The starting design is a 63-residue minibinder of two helices, both laid against a largely helical face of its target, a heat shock protein DnaJ domain protein from Desulfohalobiaceae. All structures and binding changes described here are computed from predicted interfaces, and none has been measured.

Target sequence: MLADTTYIQLAAEVLGVEPTASPRQIQYGYYRMMHHHHPDKHRGDARATRFAALINEAKNVLLGEEAHPSLLKDRELIAALLQRPVAAEDVLSYEAWLRSRFYDMEQCSIWPC

Starting binder: SNSSSAENAILIAFLANAISGLEDWIEDLEEAGDGDEETDAILEDAKEWLAEFQEWYDELVAS

Backbone model:
Amino acid sequence: MLADTTYIQLAAEVLGVEPTASPRQIQYGYYRMMHHHHPDKHRGDARATRFAALINEAKNVLLGEEAHPSLLKDRELIAALLQRPVAAEDVLSYEAWLRSRFYDMEQCSIWPC
Amino acid sequence: SNSSSAENAILIAFLANAISGLEDWIEDLEEAGDGDEETDAILEDAKEWLAEFQEWYDELVAS
């Protein structure tokens, strides 16, 4: 069971890979991020354990091994890891956002029209 | 060191899992490898990272 598209896109940002990355690319990104976030490179950051857990969760989401992420819901943790802001609405395309406002395209709902 | 032993144990577990997975991945790349330059470059990075993770692991266990 695959995670929601939003979390697939956030996981890809965490690992620095494309959302469509191959398993080899996902594994390379995972080990690169684990190396980059070695405690010697982030000394004094009390969140080092949570960063490692976040990087691991992102890998599992992209490999289809985690459908219900919890750490990828913590945008402040992701922003701290990447040292830049990340907002969930920023990962939706403009057209997908418009469709979510006006239609439930999968259920052919008339609410709200 | 004087860091929390619970946090060190969690990080040691993550590192041990990463090291084991990286060792398995290196074996898979070597078995599947056809000598192409891209796979060789990945292997070079992976082996360097494995050595660094092992040093990190040893430091945490010793602290």

On the binder's first helix, Ile10 rests against the target's Thr49, Leu11 against Pro39, and Phe14 against Ala52, Ala53 and Asn56. Gly21 and Leu22 make backbone hydrogen bonds to the target's Tyr31, which Leu22 also contacts. Trp25 lies across the target's Gln27, Tyr28 and Tyr31 and hydrogen bonds to Gln27.

On the binder's second helix, Ile42 meets the target's Arg24 and Tyr28, Asp45 hydrogen bonds to Tyr28, and Trp49 spans Tyr28, Tyr31, Arg32 and His35. Further along, Glu52 hydrogen bonds to the target's His35, Phe53 covers Met34 and His35, Trp56 reaches His38 and Pro39, and Glu59 sits near the like-charged Asp40. Each mutant is made from, and compared with, the best design so far, called the template.

The first mutant is L22A; predicted target binding is greatly diminished. The binder's Leu22 sits against the target's Tyr31 in the middle of the interface, and with alanine there the complex cannot be placed reliably. Alanine keeps the backbone groups available for hydrogen bonding, so the likelier cost is the nonpolar surface removed from beside the tyrosine ring.

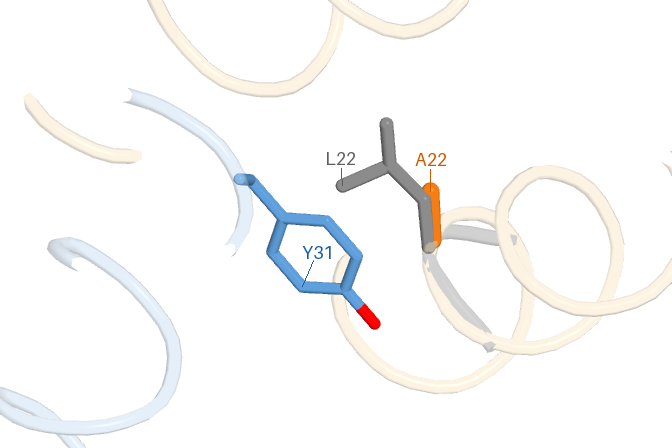
L22A, overlaid on the template's pose beside the target's Tyr31, with the old side chain in gray, the new one in orange and the target in blue. Here and below, any dashes link polar atoms that lie close in one sampled model; the discussion ignores those that don't recur across predictions.

Next is L11Y+E52R+F53Q+E59L, a large predicted regression from the template. No dependable binding mode emerges. The substitutions enlarge the residue facing the target's Pro39, replace the acidic partner of His35 with a base, put a polar amide over Met34 and remove the charge near Asp40. That last change might be expected to help, but the four effects cannot be separated.

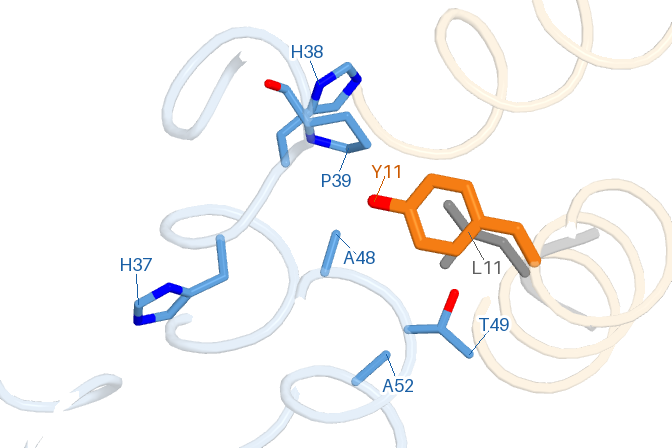
L11Y, overlaid on the template's pose, among the target's His38, Pro39, Thr49 and Ala52.

Consider G21K+I42L+E52D+F53Y. Relative to the template, the predicted affinity is sharply lowered, and the binder's placement becomes uncertain. Three substitutions are chemically mild: an isomer swap beside the target's Arg24 and Tyr28, a shorter acid at His35, and an added hydroxyl by Met34. The fourth puts a long, charged chain where the binder's backbone approaches Tyr31. Crowding there is plausible, though this mutant does not isolate it.

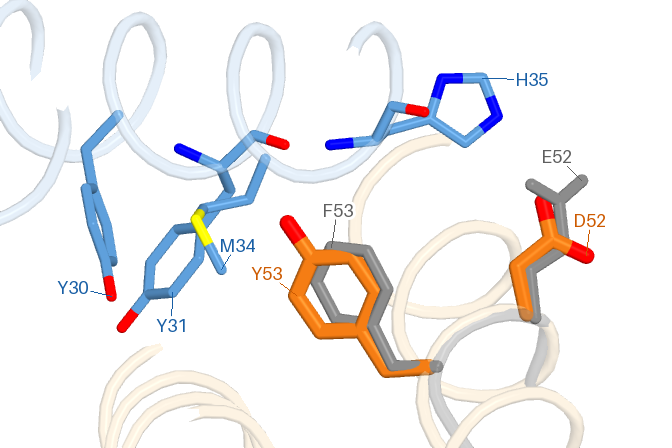
F53Y and E52D, overlaid on the template's pose, with the target's Tyr30, Tyr31, Met34 and His35.

In mutant E7K+L22R+E52V+F53Y, computed binding is greatly diminished, again without a trustworthy pose. The binder's Glu7 only grazes the target's Ala46 and Thr49, so its charge reversal is peripheral. The others are more central: arginine brings charge to the nonpolar contact with Tyr31, valine cannot offer a side-chain hydrogen bond to His35, and tyrosine adds polarity near Met34. Any of them could contribute.

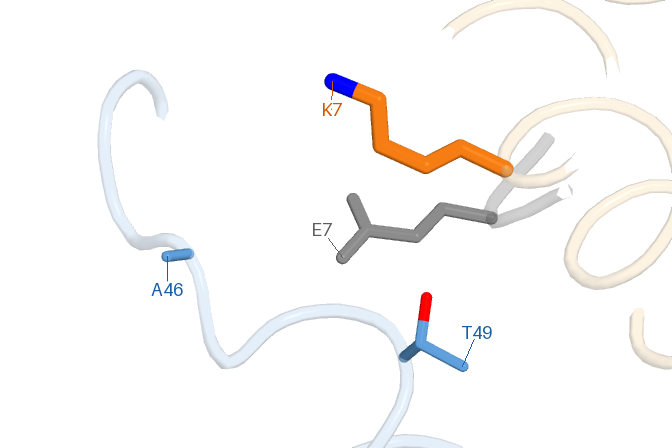
E7K, overlaid on the template's pose, near the target's Ala46 and Thr49.

With E7F+G21D+L29F+D45S comes a large regression in predicted binding, and no clear arrangement of the two chains. The new phenylalanines replace binder residues that only brush the target, Glu7 near Thr49 and Leu29 near Arg24. Aspartate fills the space Gly21 leaves beside Tyr31, while serine may be too short to keep Asp45's hydrogen bond to Tyr28. The loss belongs to the set as a whole.

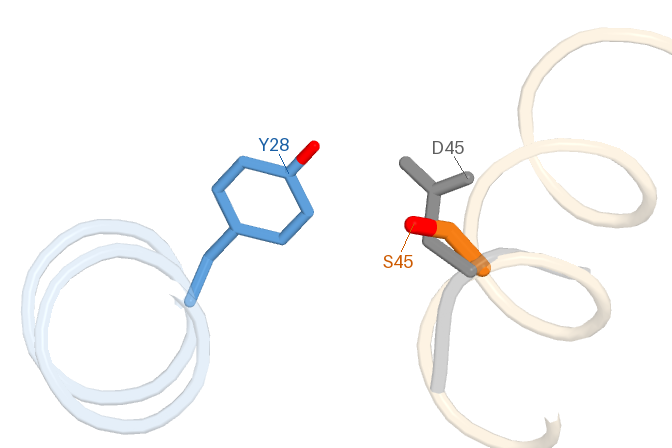
D45S, overlaid on the template's pose, next to the target's Tyr28.

Consider W49Y. The modelled affinity is lowered relative to the template. Tyrosine still lies against the target's Tyr31, Arg32 and His35, but the smaller ring no longer reaches Tyr28. On the other helix, the binder's Trp25 also loses its hydrogen bond and packing with Gln27. This suggests that the two large aromatics fit as a pair, so that shrinking one can unsettle the other.

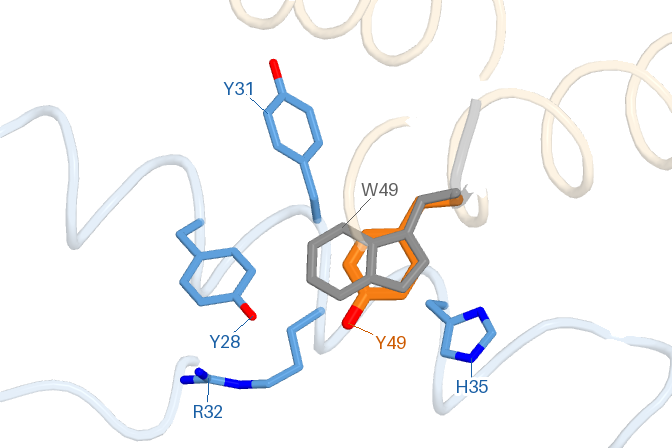
W49Y among the target's Tyr28, Tyr31, Arg32 and His35.

For mutant L11I, predicted target binding is diminished. Isoleucine touches the target's Pro39 just as leucine does, so the contacts do not explain the drop. Branching closer to the backbone may suit the helix or the local surface less well.

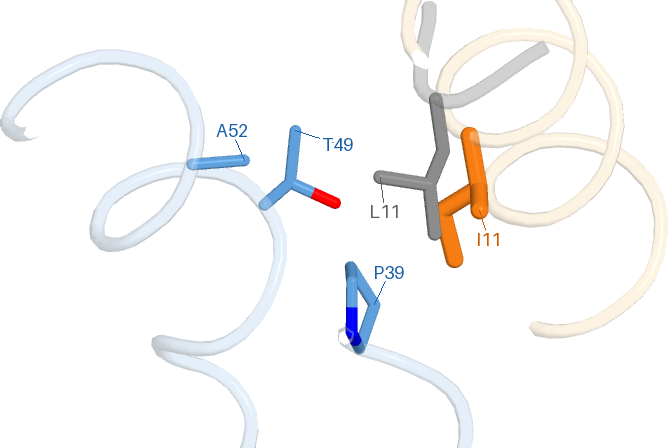
L11I with the target's Pro39, Thr49 and Ala52.

E52Y is a computed regression from the template. The binder's glutamate hydrogen bonds to the target's His35, whereas tyrosine leans against His35 and His38 and hydrogen bonds to His38 instead. Meanwhile the backbone hydrogen bond from the binder's Gly21 to Tyr31 disappears. The added aromatic contact apparently does not repay the loss of the original polar interactions.

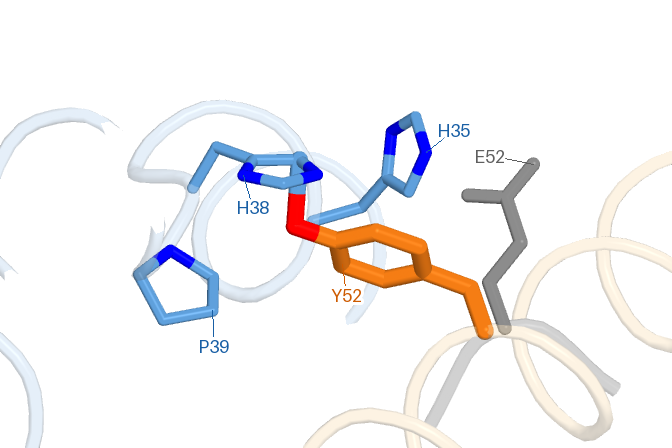
E52Y beside the target's His35, His38 and Pro39.

Take W25L. Against the template, the expected affinity is sharply lowered, and the binder finds no reliable seat. Its Trp25 covers the target's Gln27, Tyr28 and Tyr31 and hydrogen bonds to Gln27. Leucine stays hydrophobic but gives up both the broad, flat ring and the hydrogen bond donor, and probably covers too little of this tyrosine-rich patch.

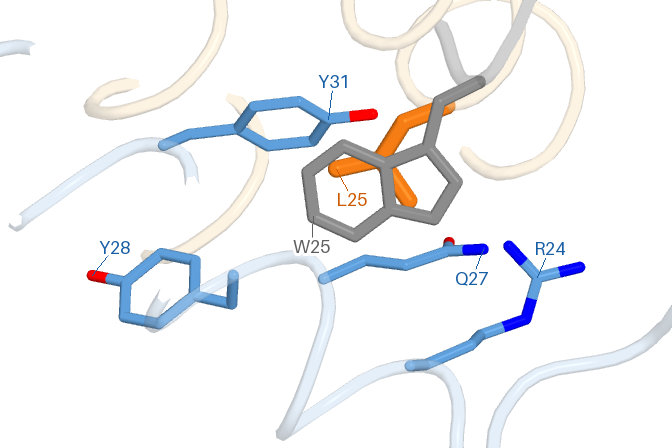
W25L, overlaid on the template's pose, with the target's Arg24, Gln27, Tyr28 and Tyr31.

In mutant F53Q, modelled binding is diminished. The binder's Phe53 lies over the target's Met34 and His35, but glutamine holds no lasting contact and the binder shifts. Its Leu15 now meets the target's His38, Glu37 meets Phe102, and Glu38 hydrogen bonds to Tyr94. In exchange, Phe14 leaves the target's Asn56, Trp56 leaves Pro39, and Glu59 moves away from Asp40. The phenyl ring seems to help fix the binder's position, and the new contacts do not make up for it.

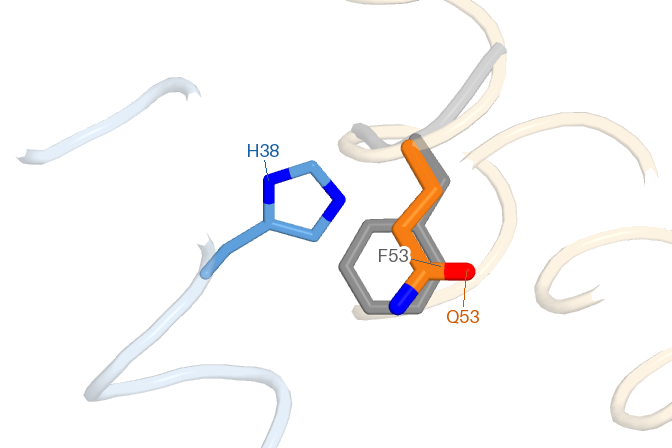
F53Q near the target's His38, with the old binder overlaid on the new pose.

Then comes E7D+I10L+L22K+E52P, a large predicted regression that leaves the binding mode unresolved. The first two substitutions are conservative ones near the target's Thr49. Lysine, however, puts a charge in Leu22's place against Tyr31, and proline removes the partner of His35 while probably distorting the binder's second helix. These two are the natural suspects, but neither is tested alone.

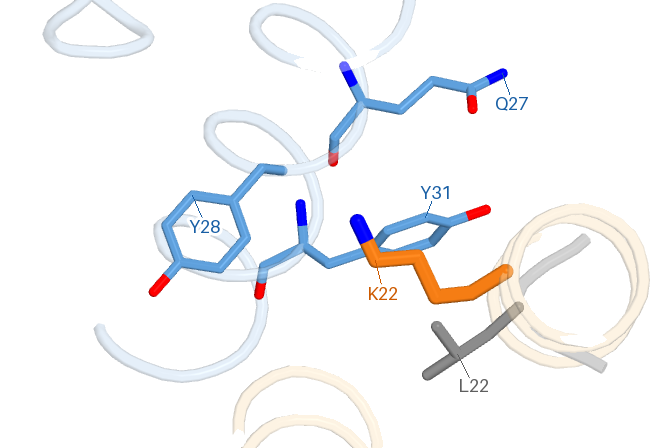
L22K, overlaid on the template's pose, with the target's Gln27, Tyr28 and Tyr31.

Consider E52D. Relative to the template, the predicted affinity is raised. Aspartate keeps the hydrogen bond to the target's His35 and now also nestles against that residue. Being one methylene shorter, it may hold the carboxylate closer, with less flexibility to lose on binding. The same substitution was part of G21K+I42L+E52D+F53Y, which shows how a combination can conceal a useful change. E52D is carried forward as the new template.

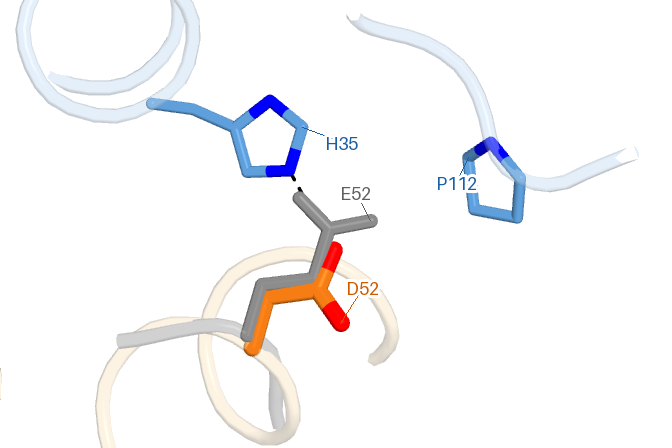
E52D with the target's His35 and Pro112, the old binder overlaid on the new pose.

Mutant L22A returns, now on the Asp52 template; computed target binding is diminished. This time the pose survives, and the binder's Ala22 keeps both the backbone hydrogen bond and some contact with the target's Tyr31. The milder penalty may reflect a more secure template. In both backgrounds leucine is preferred, presumably because it buries more of the ring.

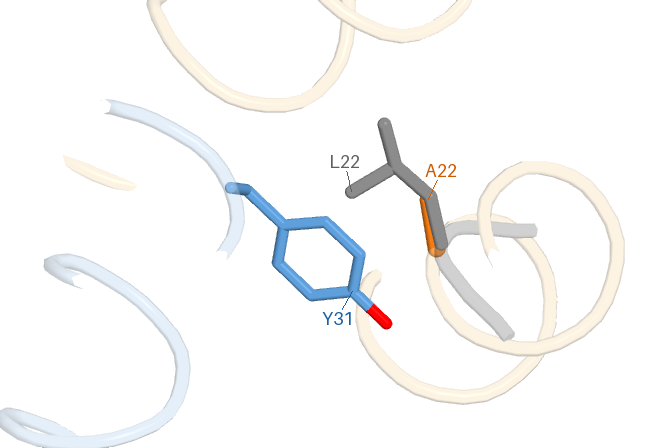
L22A against the target's Tyr31.

I42E is a regression in modelled binding. The binder's Ile42 rests against the target's Arg24 and Tyr28, and glutamate forms a salt bridge with Arg24 while still touching Tyr28. An exposed ion pair competes with water and often yields little, so here it is probably worth less than the hydrophobic contact it replaces.

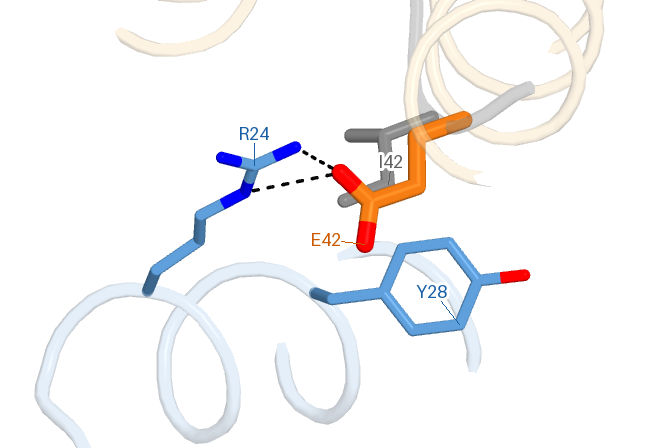
I42E with the target's Arg24 and Tyr28.

Take S1W. The predicted affinity is lowered relative to the template. This position is in the loop at the binder's N-terminus, where neither serine nor tryptophan stays in touch with the target. The contacts offer no explanation for the decline.

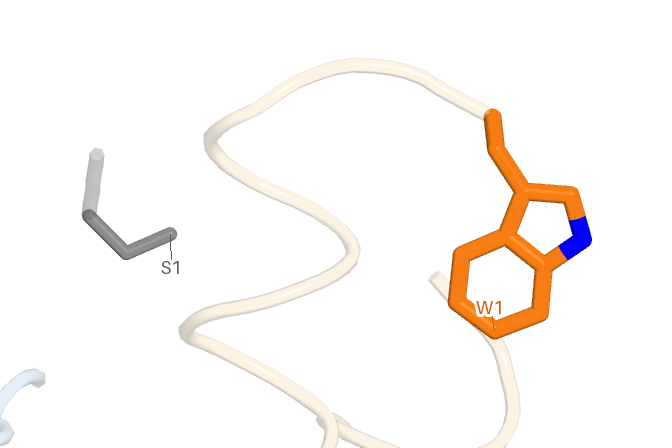
S1W, with the old binder overlaid on the new pose and no target residue near enough to draw.

In mutant A18V+W25F+W49Y+E55R, predicted target binding is enhanced. The binder's Ala18 only skims the target's Tyr30, Tyr31 and Met34, whereas valine sits firmly against Tyr31. Phe25 gives up the hydrogen bond to Gln27 but keeps its contacts with Gln27, Tyr28 and Tyr31 and adds Arg24. Tyr49 touches Tyr31, Arg32 and His35, again without Tyr28, and position 55 stays clear of the target before and after. Elsewhere, the binder's Leu29 gains Arg24, Phe14 trades Ala53 and Asn56 for Met34, and Ile10 leaves Thr49.

No single substitution can take the credit. W49Y was unfavorable alone, so either its new neighbors accommodate it or the other changes outweigh its cost. Phe25 does show that the hydrogen bond to Gln27 is dispensable in this setting, which points to the ring as what W25L lacked. All four substitutions join Asp52 in the template.

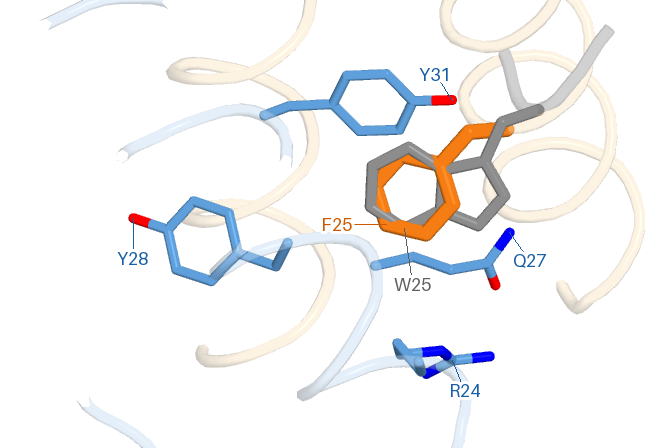
W25F across the target's Arg24, Gln27, Tyr28 and Tyr31.

N8E+L15Y+G21I+W56K is a large computed regression, with no credible placement of the binder. Its Asn8 has no regular partner, but in this template Leu15 touches the target's His38, and Trp56 lies against His35, His38 and Lys41. Tyrosine may crowd His38, and lysine replaces a broad ring with a positive charge near Lys41. Isoleucine adds bulk at Gly21's close approach to Tyr31. Every mutant that replaces this glycine fares badly, though always with other substitutions present.

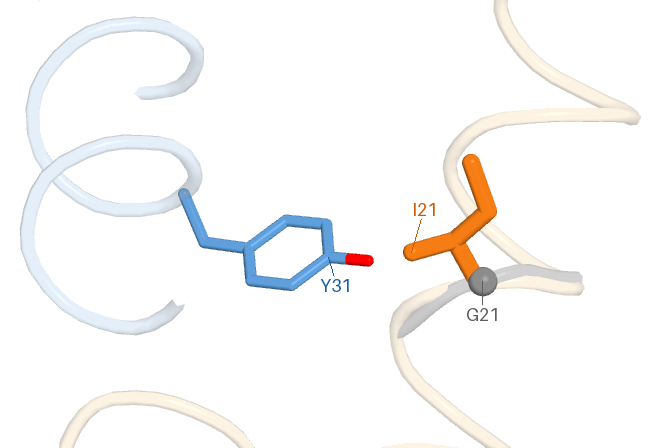
G21I, overlaid on the template's pose, beside the target's Tyr31.

Consider I10L. Relative to the template, the expected affinity is neither appreciably raised nor lowered. The binder's Ile10 has already parted from the target's Thr49, and leucine makes no lasting contact either, so a neutral result is unsurprising. The template keeps isoleucine.

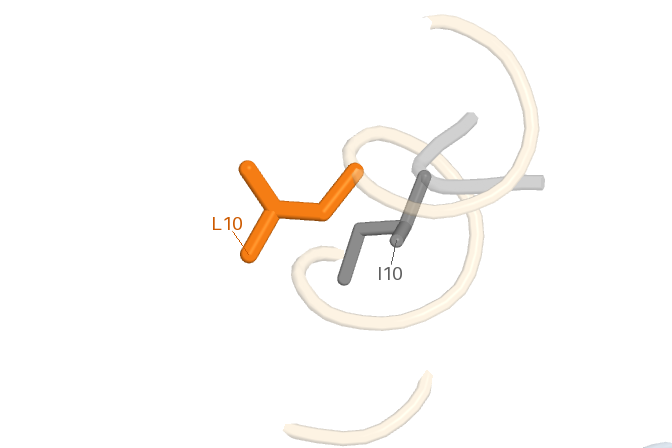
I10L, with no target residue close enough to be shown.

In mutant L15I, predicted target binding is essentially preserved. The binder's leucine rests against the target's His38, while isoleucine only grazes it. That contact appears to contribute little, and the template keeps leucine.

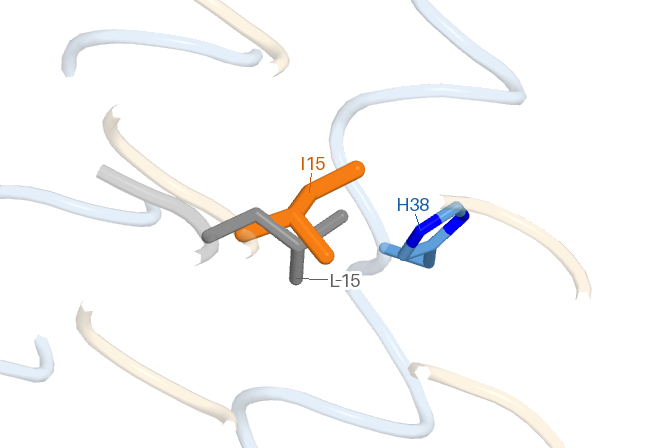
L15I near the target's His38.

The best design overall is therefore E52D+A18V+W25F+W49Y+E55R. It is predicted to bind far better than the starting design, and its interface is modelled with confidence.

Final binder: SNSSSAENAILIAFLANVISGLEDFIEDLEEAGDGDEETDAILEDAKEYLADFQRWYDELVAS

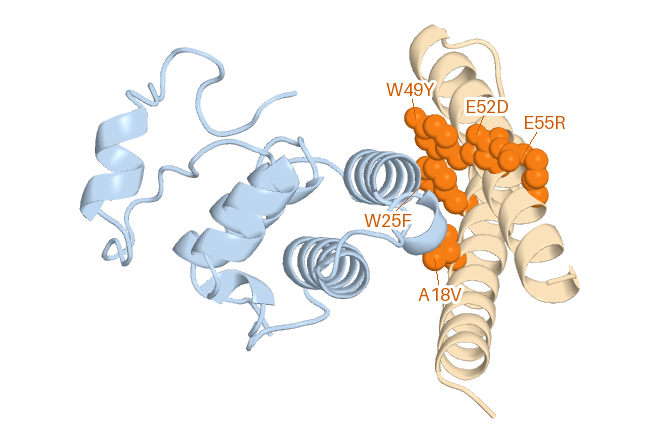
The whole final complex, with the target in pale blue, the binder in pale orange and the side chains that differ from the start as orange spheres.

For this target, the predictions favor close, mostly nonpolar coverage of the helical face running from Arg24 to His35. The target's Tyr31 is the hub, surrounded by the binder's Val18, Leu22, Phe25 and Tyr49, with backbone hydrogen bonds from Gly21 and Leu22. Binder position 22 prefers leucine to alanine, position 25 appears to need an aromatic ring, and glycine is the cautious choice at 21. Tyrosine at 49 is supported only alongside the substitutions it arrived with. Toward the target's Arg24 and Tyr28, the favored design uses hydrophobic Leu29 and Ile42, with hydrogen bonds from Thr39 and Asp45.

The target's His35 is best served by a short acid at binder position 52 and by Phe53, which also covers Met34 and His38. The binder's Trp56 extends the interface to Lys41, Phe14 meets Met34 and Ala52, and leucine is preferred to isoleucine at position 11, against Pro39. Positions 10 and 15 tolerate either isomer, while the repulsion between the binder's Glu59 and the target's Asp40 is never tested alone. The predictions argue against trimming Leu22, replacing the rings at 25 or 53 with leucine or glutamine respectively, putting tyrosine at 52, adding tryptophan at the N-terminus, and trading Ile42's hydrophobic contact for a salt bridge.